# Fitting an antibody to a Fibrobacter proteic killer suppression protein

How can a binder cover greasy side chains while satisfying the charges and backbone groups scattered among them? That is the problem at this site on the proteic killer suppression protein from Fibrobacter, where strands and helices present leucine, phenylalanine and alanine alongside lysine, arginine and aspartate. Burying the first group is generally favorable, but burying the second is costly without polar partners.

Target sequence: MHILFEDKKLKKCATDKTYALKTLGQRRAQRYVDRLAQISDAANFESLRGLPGHYHDLVGNRAGQWACDLDQPYRLIFKSTNEGPIAQIVWANERIAKMLEIVDYHG

Starting antibody Fv: VH: EVQLVQSGAEVKKPGSSVKVSCKASGYTGRKAFISWVRQAPGQGLEWMGEIIPIFKERYYAQKFQGRVTITADESTSTAYMELSSLRSEDTAVYYCARDGSSDVPWGYWGQGTLVTVSS VL: NFMLTQPHSVSESPGKTVTISCTRSSGPFLRNSGQWYQQRPGSAPTTVIYRGPNRPSGVPDRFSGSIDSSSNSASLTISGLKTEDEADYYCQSRGFFPIQWVFGGGTKLTVL

Binder residues are labelled HC (heavy chain) or LC (light chain) and numbered sequentially along each chain. Every structure and binding effect here comes from computation, and none is measured. Each mutant is compared with the parent, the best design so far.

## 1. LC R94H

LC R94, in CDR-L3, hydrogen-bonds to target S40. What happens to affinity when histidine replaces it?

Result: Predicted affinity falls, and the parent stays. The mutant has no reliable modelled pose, but histidine may be too short to reach the serine.

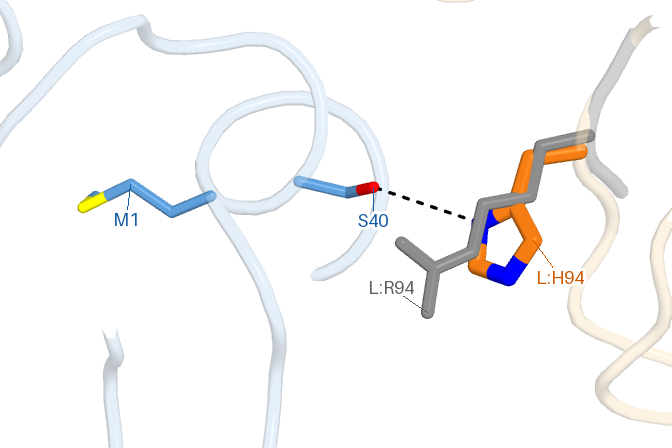
LC R94H near target M1 and S40, with the old side chain gray, the new one orange and target residues blue. Each close-up shows one of several predicted models, with close polar atoms joined by dashes; some don't hold up in repeat predictions, and the text doesn't count them.

## 2. HC D99T and LC P98W

HC D99 in CDR-H3 hydrogen-bonds to target H2, and LC P98 in CDR-L3 rests against target T15. Does this pair of mutations sacrifice binding strength?

Result: Yes, much of the predicted strength is lost, and the parent stays. No dependable pose emerges. A lost hydrogen bond or crowding by tryptophan could be responsible.

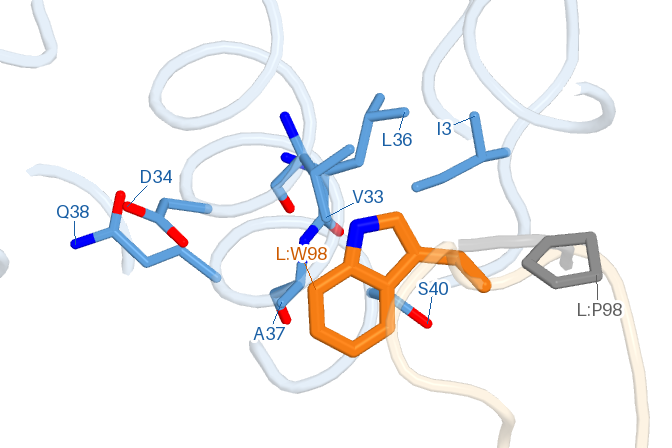
LC P98W, overlaid on the parent's pose, near target V33, L36 and A37.

## 3. LC R31N and LC R94Y

The backbone of LC R31 in CDR-L1 hydrogen-bonds to target D41, while LC R94 bonds to target S40. Is binding better after these mutations, or not?

Result: It is predicted to be far worse, so neither is kept. The binding geometry is uncertain, though removing positive charge near an acidic target residue may contribute.

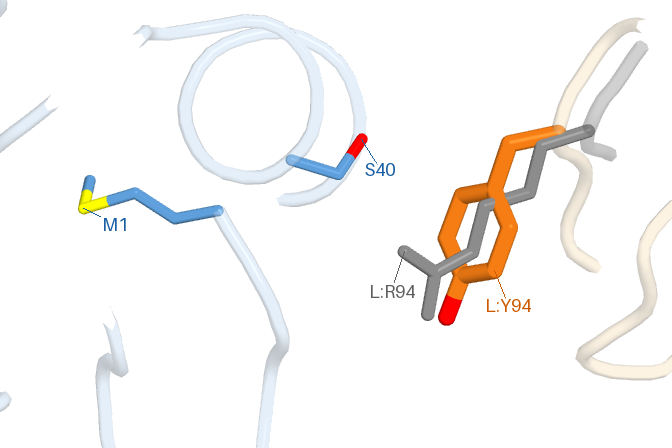
LC R94Y beside target M1 and S40.

## 4. HC R58Y and LC L30I

HC R58 in CDR-H2 grazes target K11, and LC L30 in CDR-L1 lies against target D41. Would I regret ordering this mutant?

Result: Probably, since computed binding worsens. The parent stays. Without a trustworthy structure, the contacts cannot show whether the new ring or the shifted branching is at fault.

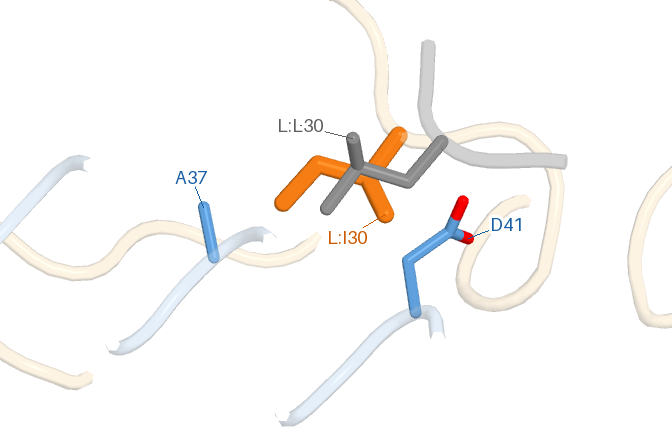
LC L30I with target A37 and D41.

## 5. HC F55L

HC F55 in CDR-H2 covers target L4 and T81. Which binds more strongly, the leucine mutant or the parent?

Result: The parent is predicted to be stronger and is retained. The mutant cannot be placed with confidence, but leucine probably covers this patch less fully than a broad ring.

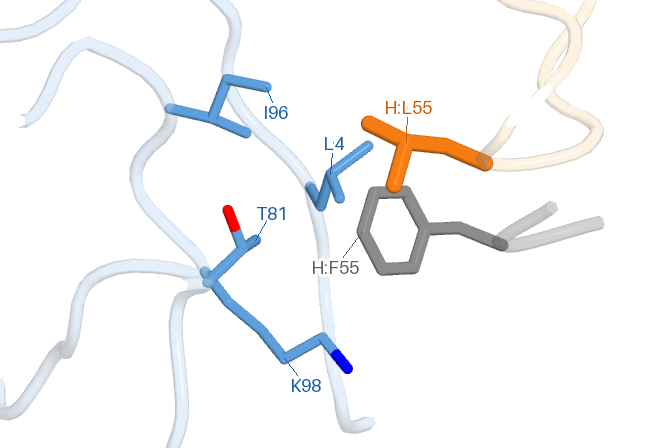
HC F55L among target L4, T81 and I96.

## 6. HC I52V, HC E57T and LC S33I

In CDR-H2, HC I52 brushes target L4, while HC E57 touches that leucine and forms a salt bridge with target K11. In CDR-L1, the LC S33 backbone bonds to target D41. Does this mutant gain or lose affinity?

Result: It loses predicted affinity and is set aside. Its pose is unresolved. Threonine cannot preserve the salt bridge, a plausible cost, although the other mutations may share the blame.

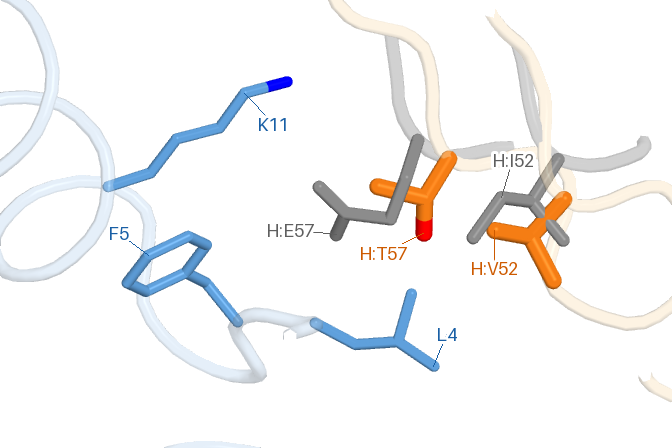
HC E57T and HC I52V near target L4, F5 and K11.

## 7. HC F55L and LC F97M

HC F55 sits on target L4 and T81, and LC F97 in CDR-L3 meets target K17, A20 and V33. How does affinity respond when both rings are replaced?

Result: Computed affinity falls, no clear pose is found, and the parent stays. HC F55L is unfavorable alone, so the methionine's own effect remains unknown.

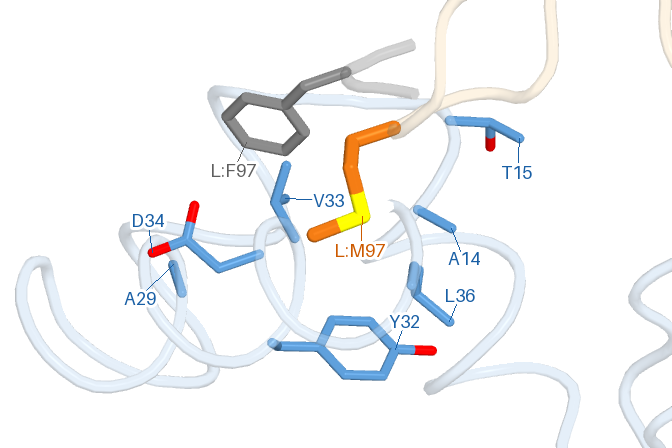
LC F97M, superimposed on the parent's pose, near target A14, A29 and V33.

## 8. LC I99A

LC I99 in CDR-L3 nestles against target F5 and A14, sharing a backbone hydrogen bond with the latter. Does alanine sacrifice binding strength?

Result: Yes, modelled strength drops, and isoleucine stays. Placement on the target is uncertain, but a methyl group probably leaves this hydrophobic patch underfilled.

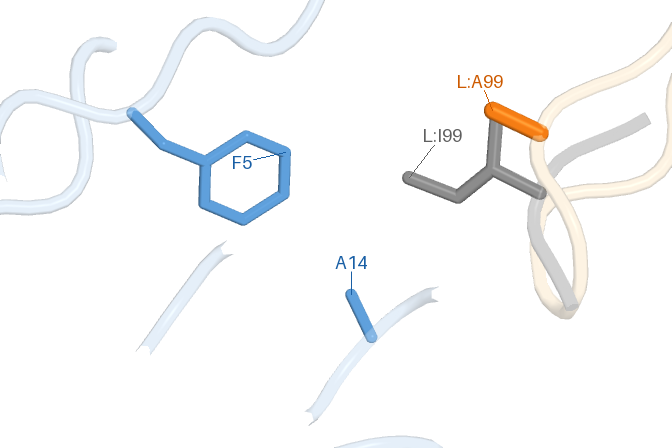
LC I99A beside target F5 and A14.

## 9. LC F97W and LC P98L

LC F97 touches target K17, A20 and V33, and neighboring LC P98 touches target T15. Is binding better with tryptophan and leucine, or not?

Result: Better, the prediction says, and this mutant becomes the parent. LC W97 keeps the old contacts, reaches target A29 and forms a backbone hydrogen bond with target T15. LC L98 only skims target A14 and T15. Among other shifts, target D41 gains a bond from LC S33 and loses its bond to LC R31. The larger ring may cover the helices better, though neither mutation is tested alone.

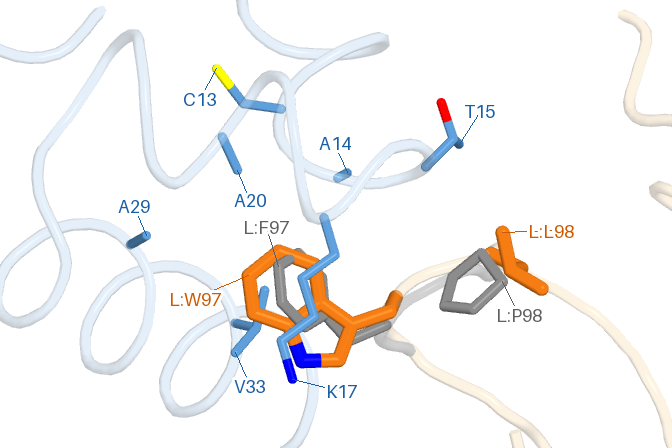
LC F97W and LC P98L with target T15, K17, A29 and V33.

## 10. HC F33A

HC F33 in CDR-H1 leans on target H2. Is the alanine mutant an order I'd regret?

Result: No, predicted binding improves, making it the new parent. Alanine still touches target H2, while LC N32 loses a hydrogen bond to the target D41 backbone. These contacts do not explain the gain, though the ring may have crowded the histidine.

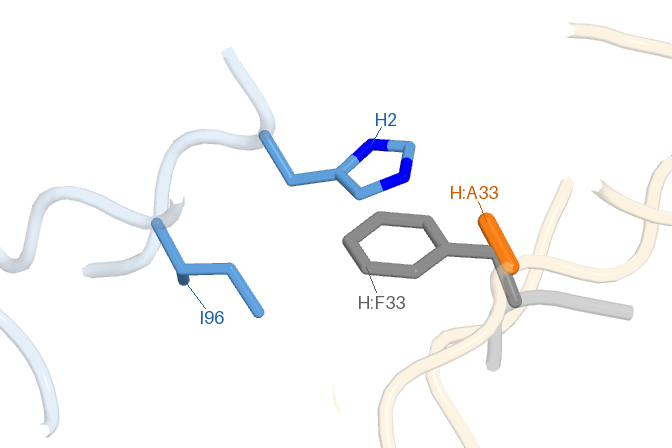
HC F33A near target H2 and I96.

## 11. HC I52L and LC N32G

HC I52 now contacts target H2. LC N32 in CDR-L1 lies against target D41 and bonds to it through its own backbone. Which ranks as the stronger binder, mutant or parent?

Result: The parent is computed to bind more strongly and stays. HC L52 still meets target H2, but LC G32 hardly reaches target D41. Lost packing and a floppier loop make glycine the likelier culprit, though it is not isolated.

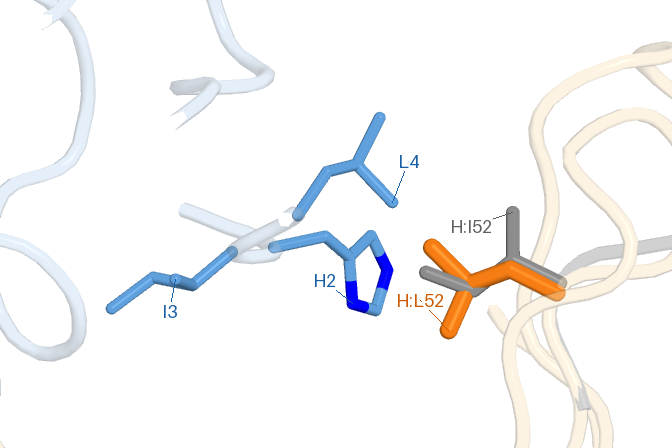
HC I52L beside target H2, I3 and L4.

## 12. HC E57I and HC Y59W

In CDR-H2, HC E57 touches target L4 and pairs with the charge of target K11. HC Y59 contacts target F5 and K11 and hydrogen-bonds to the target I3 backbone. Is affinity gained or lost on mutating both?

Result: A large loss is predicted, and the parent stays. No convincing pose is available. Removing both the carboxylate and the hydroxyl probably strips this loop of polar anchors.

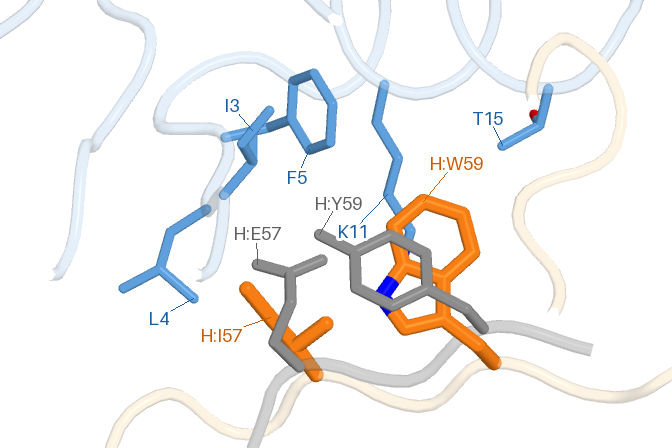
HC Y59W and HC E57I near target I3, L4, F5 and K11.

## 13. HC I52L, HC P105Y and LC I99F

HC I52 touches target H2, HC P105 in CDR-H3 makes no lasting target contact, and LC I99 meets target F5, A14 and T15. What happens to affinity when all three change?

Result: Predicted affinity rises, and all three carry forward. HC L52 remains on target H2. HC Y105 joins it there and hydrogen-bonds to the target M1 backbone, while LC F99 covers target I3, F5 and A14. The new rings plausibly extend the hold on the target's N-terminal segment, but the credit belongs to the set.

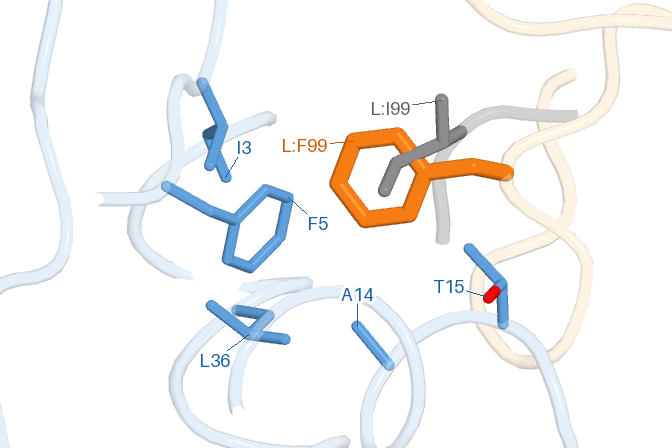
LC I99F among target I3, F5, A14 and T15.

## 14. LC S33R

LC S33 hydrogen-bonds to target D41 through both backbone and side chain. Does arginine cost binding strength here?

Result: Yes, the predicted cost is large, and serine stays. The mutant's pose is unreliable. Despite its complementary charge, arginine is probably too bulky where the backbone approaches the target so closely.

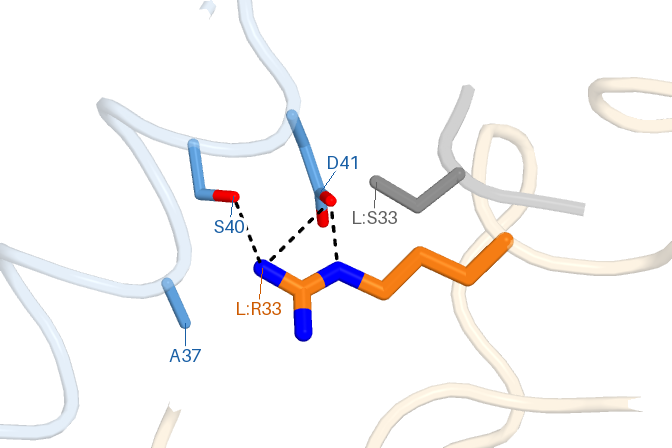
LC S33R near target A37, S40 and D41.

## 15. HC R58T

HC R58 now hydrogen-bonds to target K11 through its backbone. Is binding any better with threonine?

Result: No, computed binding is about the same, and the parent stays. HC T58 makes the same backbone bond, which suggests that the arginine side chain contributes little.

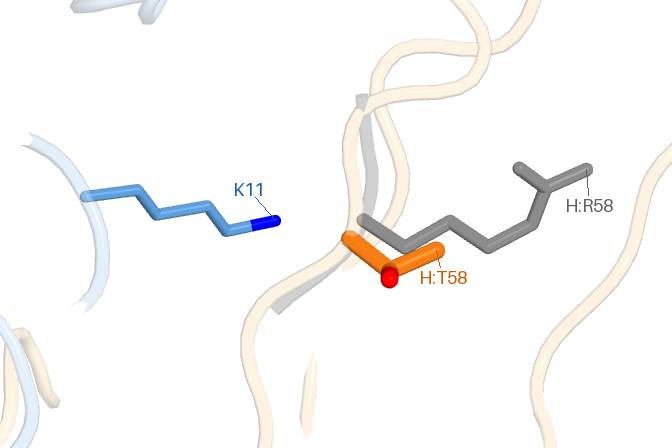
HC R58T beside target K11.

## 16. HC Y105R

HC Y105 rests on target H2 and bonds to the target M1 backbone. Would I regret ordering arginine in its place?

Result: Probably, as predicted binding is far worse. Tyrosine stays. HC R105 forms a salt bridge with target D41 but abandons the tyrosine's contacts. LC S33 also loses its side-chain bond to that aspartate, and LC F96 leaves target S40. The new charge pair apparently cannot repay these losses.

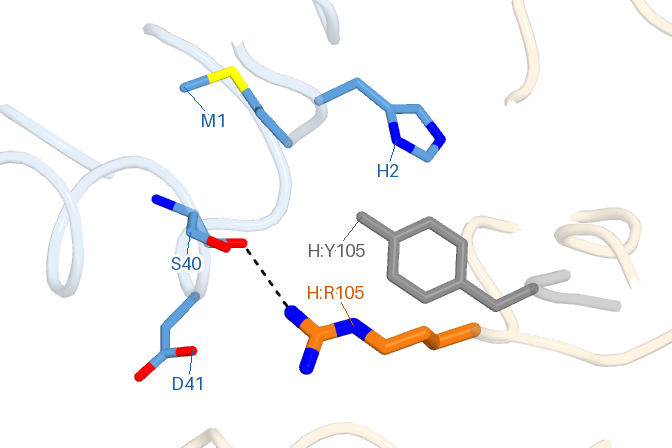
HC Y105R with target M1, H2, S40 and D41.

## 17. LC G95D

LC G95 in CDR-L3 has no persistent contact with the target. Which binds more strongly, the aspartate mutant or the parent?

Result: The mutant is predicted to be stronger and is adopted. LC D95 makes no steady contact either, but LC F99 gains a backbone hydrogen bond with target A14, and LC W97 trades target A20 for target L21. LC S33 loses its side-chain bond to target D41. Replacing flexible glycine may help indirectly by settling the loop.

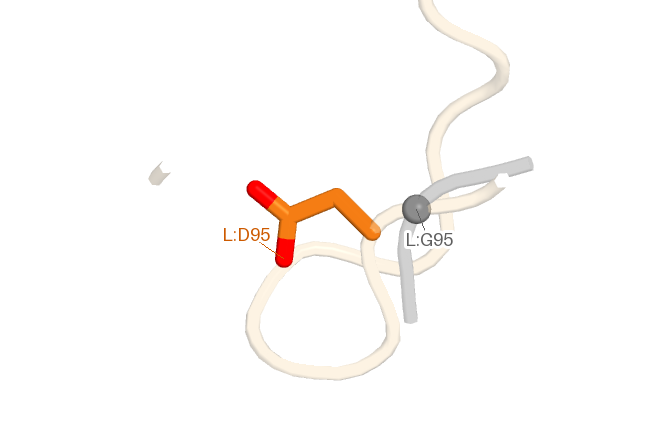
LC G95D, with no target residue close enough to be drawn.

## What does this target want from a binder?

The best design carries HC F33A, I52L and P105Y with LC G95D, F97W, P98L and I99F. It is predicted to bind far better than the start, with a confidently modelled interface.

Final sequence: VH: EVQLVQSGAEVKKPGSSVKVSCKASGYTGRKAAISWVRQAPGQGLEWMGEILPIFKERYYAQKFQGRVTITADESTSTAYMELSSLRSEDTAVYYCARDGSSDVYWGYWGQGTLVTVSS VL: NFMLTQPHSVSESPGKTVTISCTRSSGPFLRNSGQWYQQRPGSAPTTVIYRGPNRPSGVPDRFSGSIDSSSNSASLTISGLKTEDEADYYCQSRDFWLFQWVFGGGTKLTVL

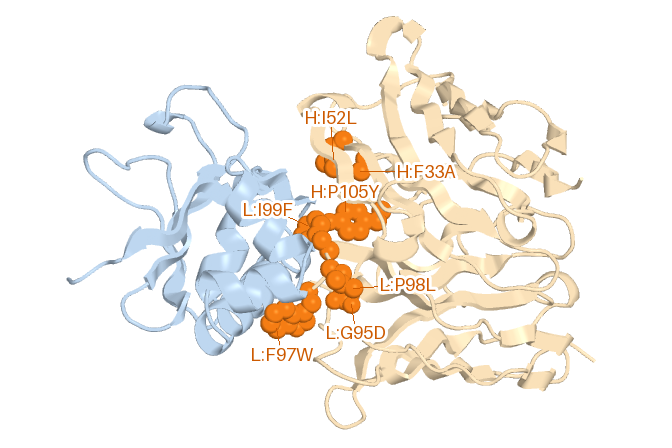
The final complex, with the target pale blue, the binder pale orange and side chains that differ from the start as orange spheres.

The predictions favor broad aromatic side chains over the hydrophobic patches. LC F96 covers target L36 and A37, LC W97 spans the helical surface around target L21 and V33, LC F99 meets target I3, F5 and A14, and HC F55 covers target L4 and I96. Around target H2, they favor a small alanine at HC 33, tyrosine over arginine at HC 105, and a retained hydrogen bond from HC D99.

The favored polar contacts pair HC E57 with target K11, HC D103 with target R95, and HC Y59 with the target I3 backbone. Target D41 is held by the backbones of LC N32 and LC S33, and the latter position prefers compact serine to arginine. In CDR-L3, the predictions support keeping arginine at LC 94 and placing aspartate at LC 95, where it probably shapes the loop.

They disfavor shrinking the hydrophobic side chains at HC 55 and LC 99, removing the polar groups of HC E57 and HC Y59 together, and introducing arginine at LC 33 or HC 105. Even beside an acidic target residue, fit appears to matter more than added positive charge.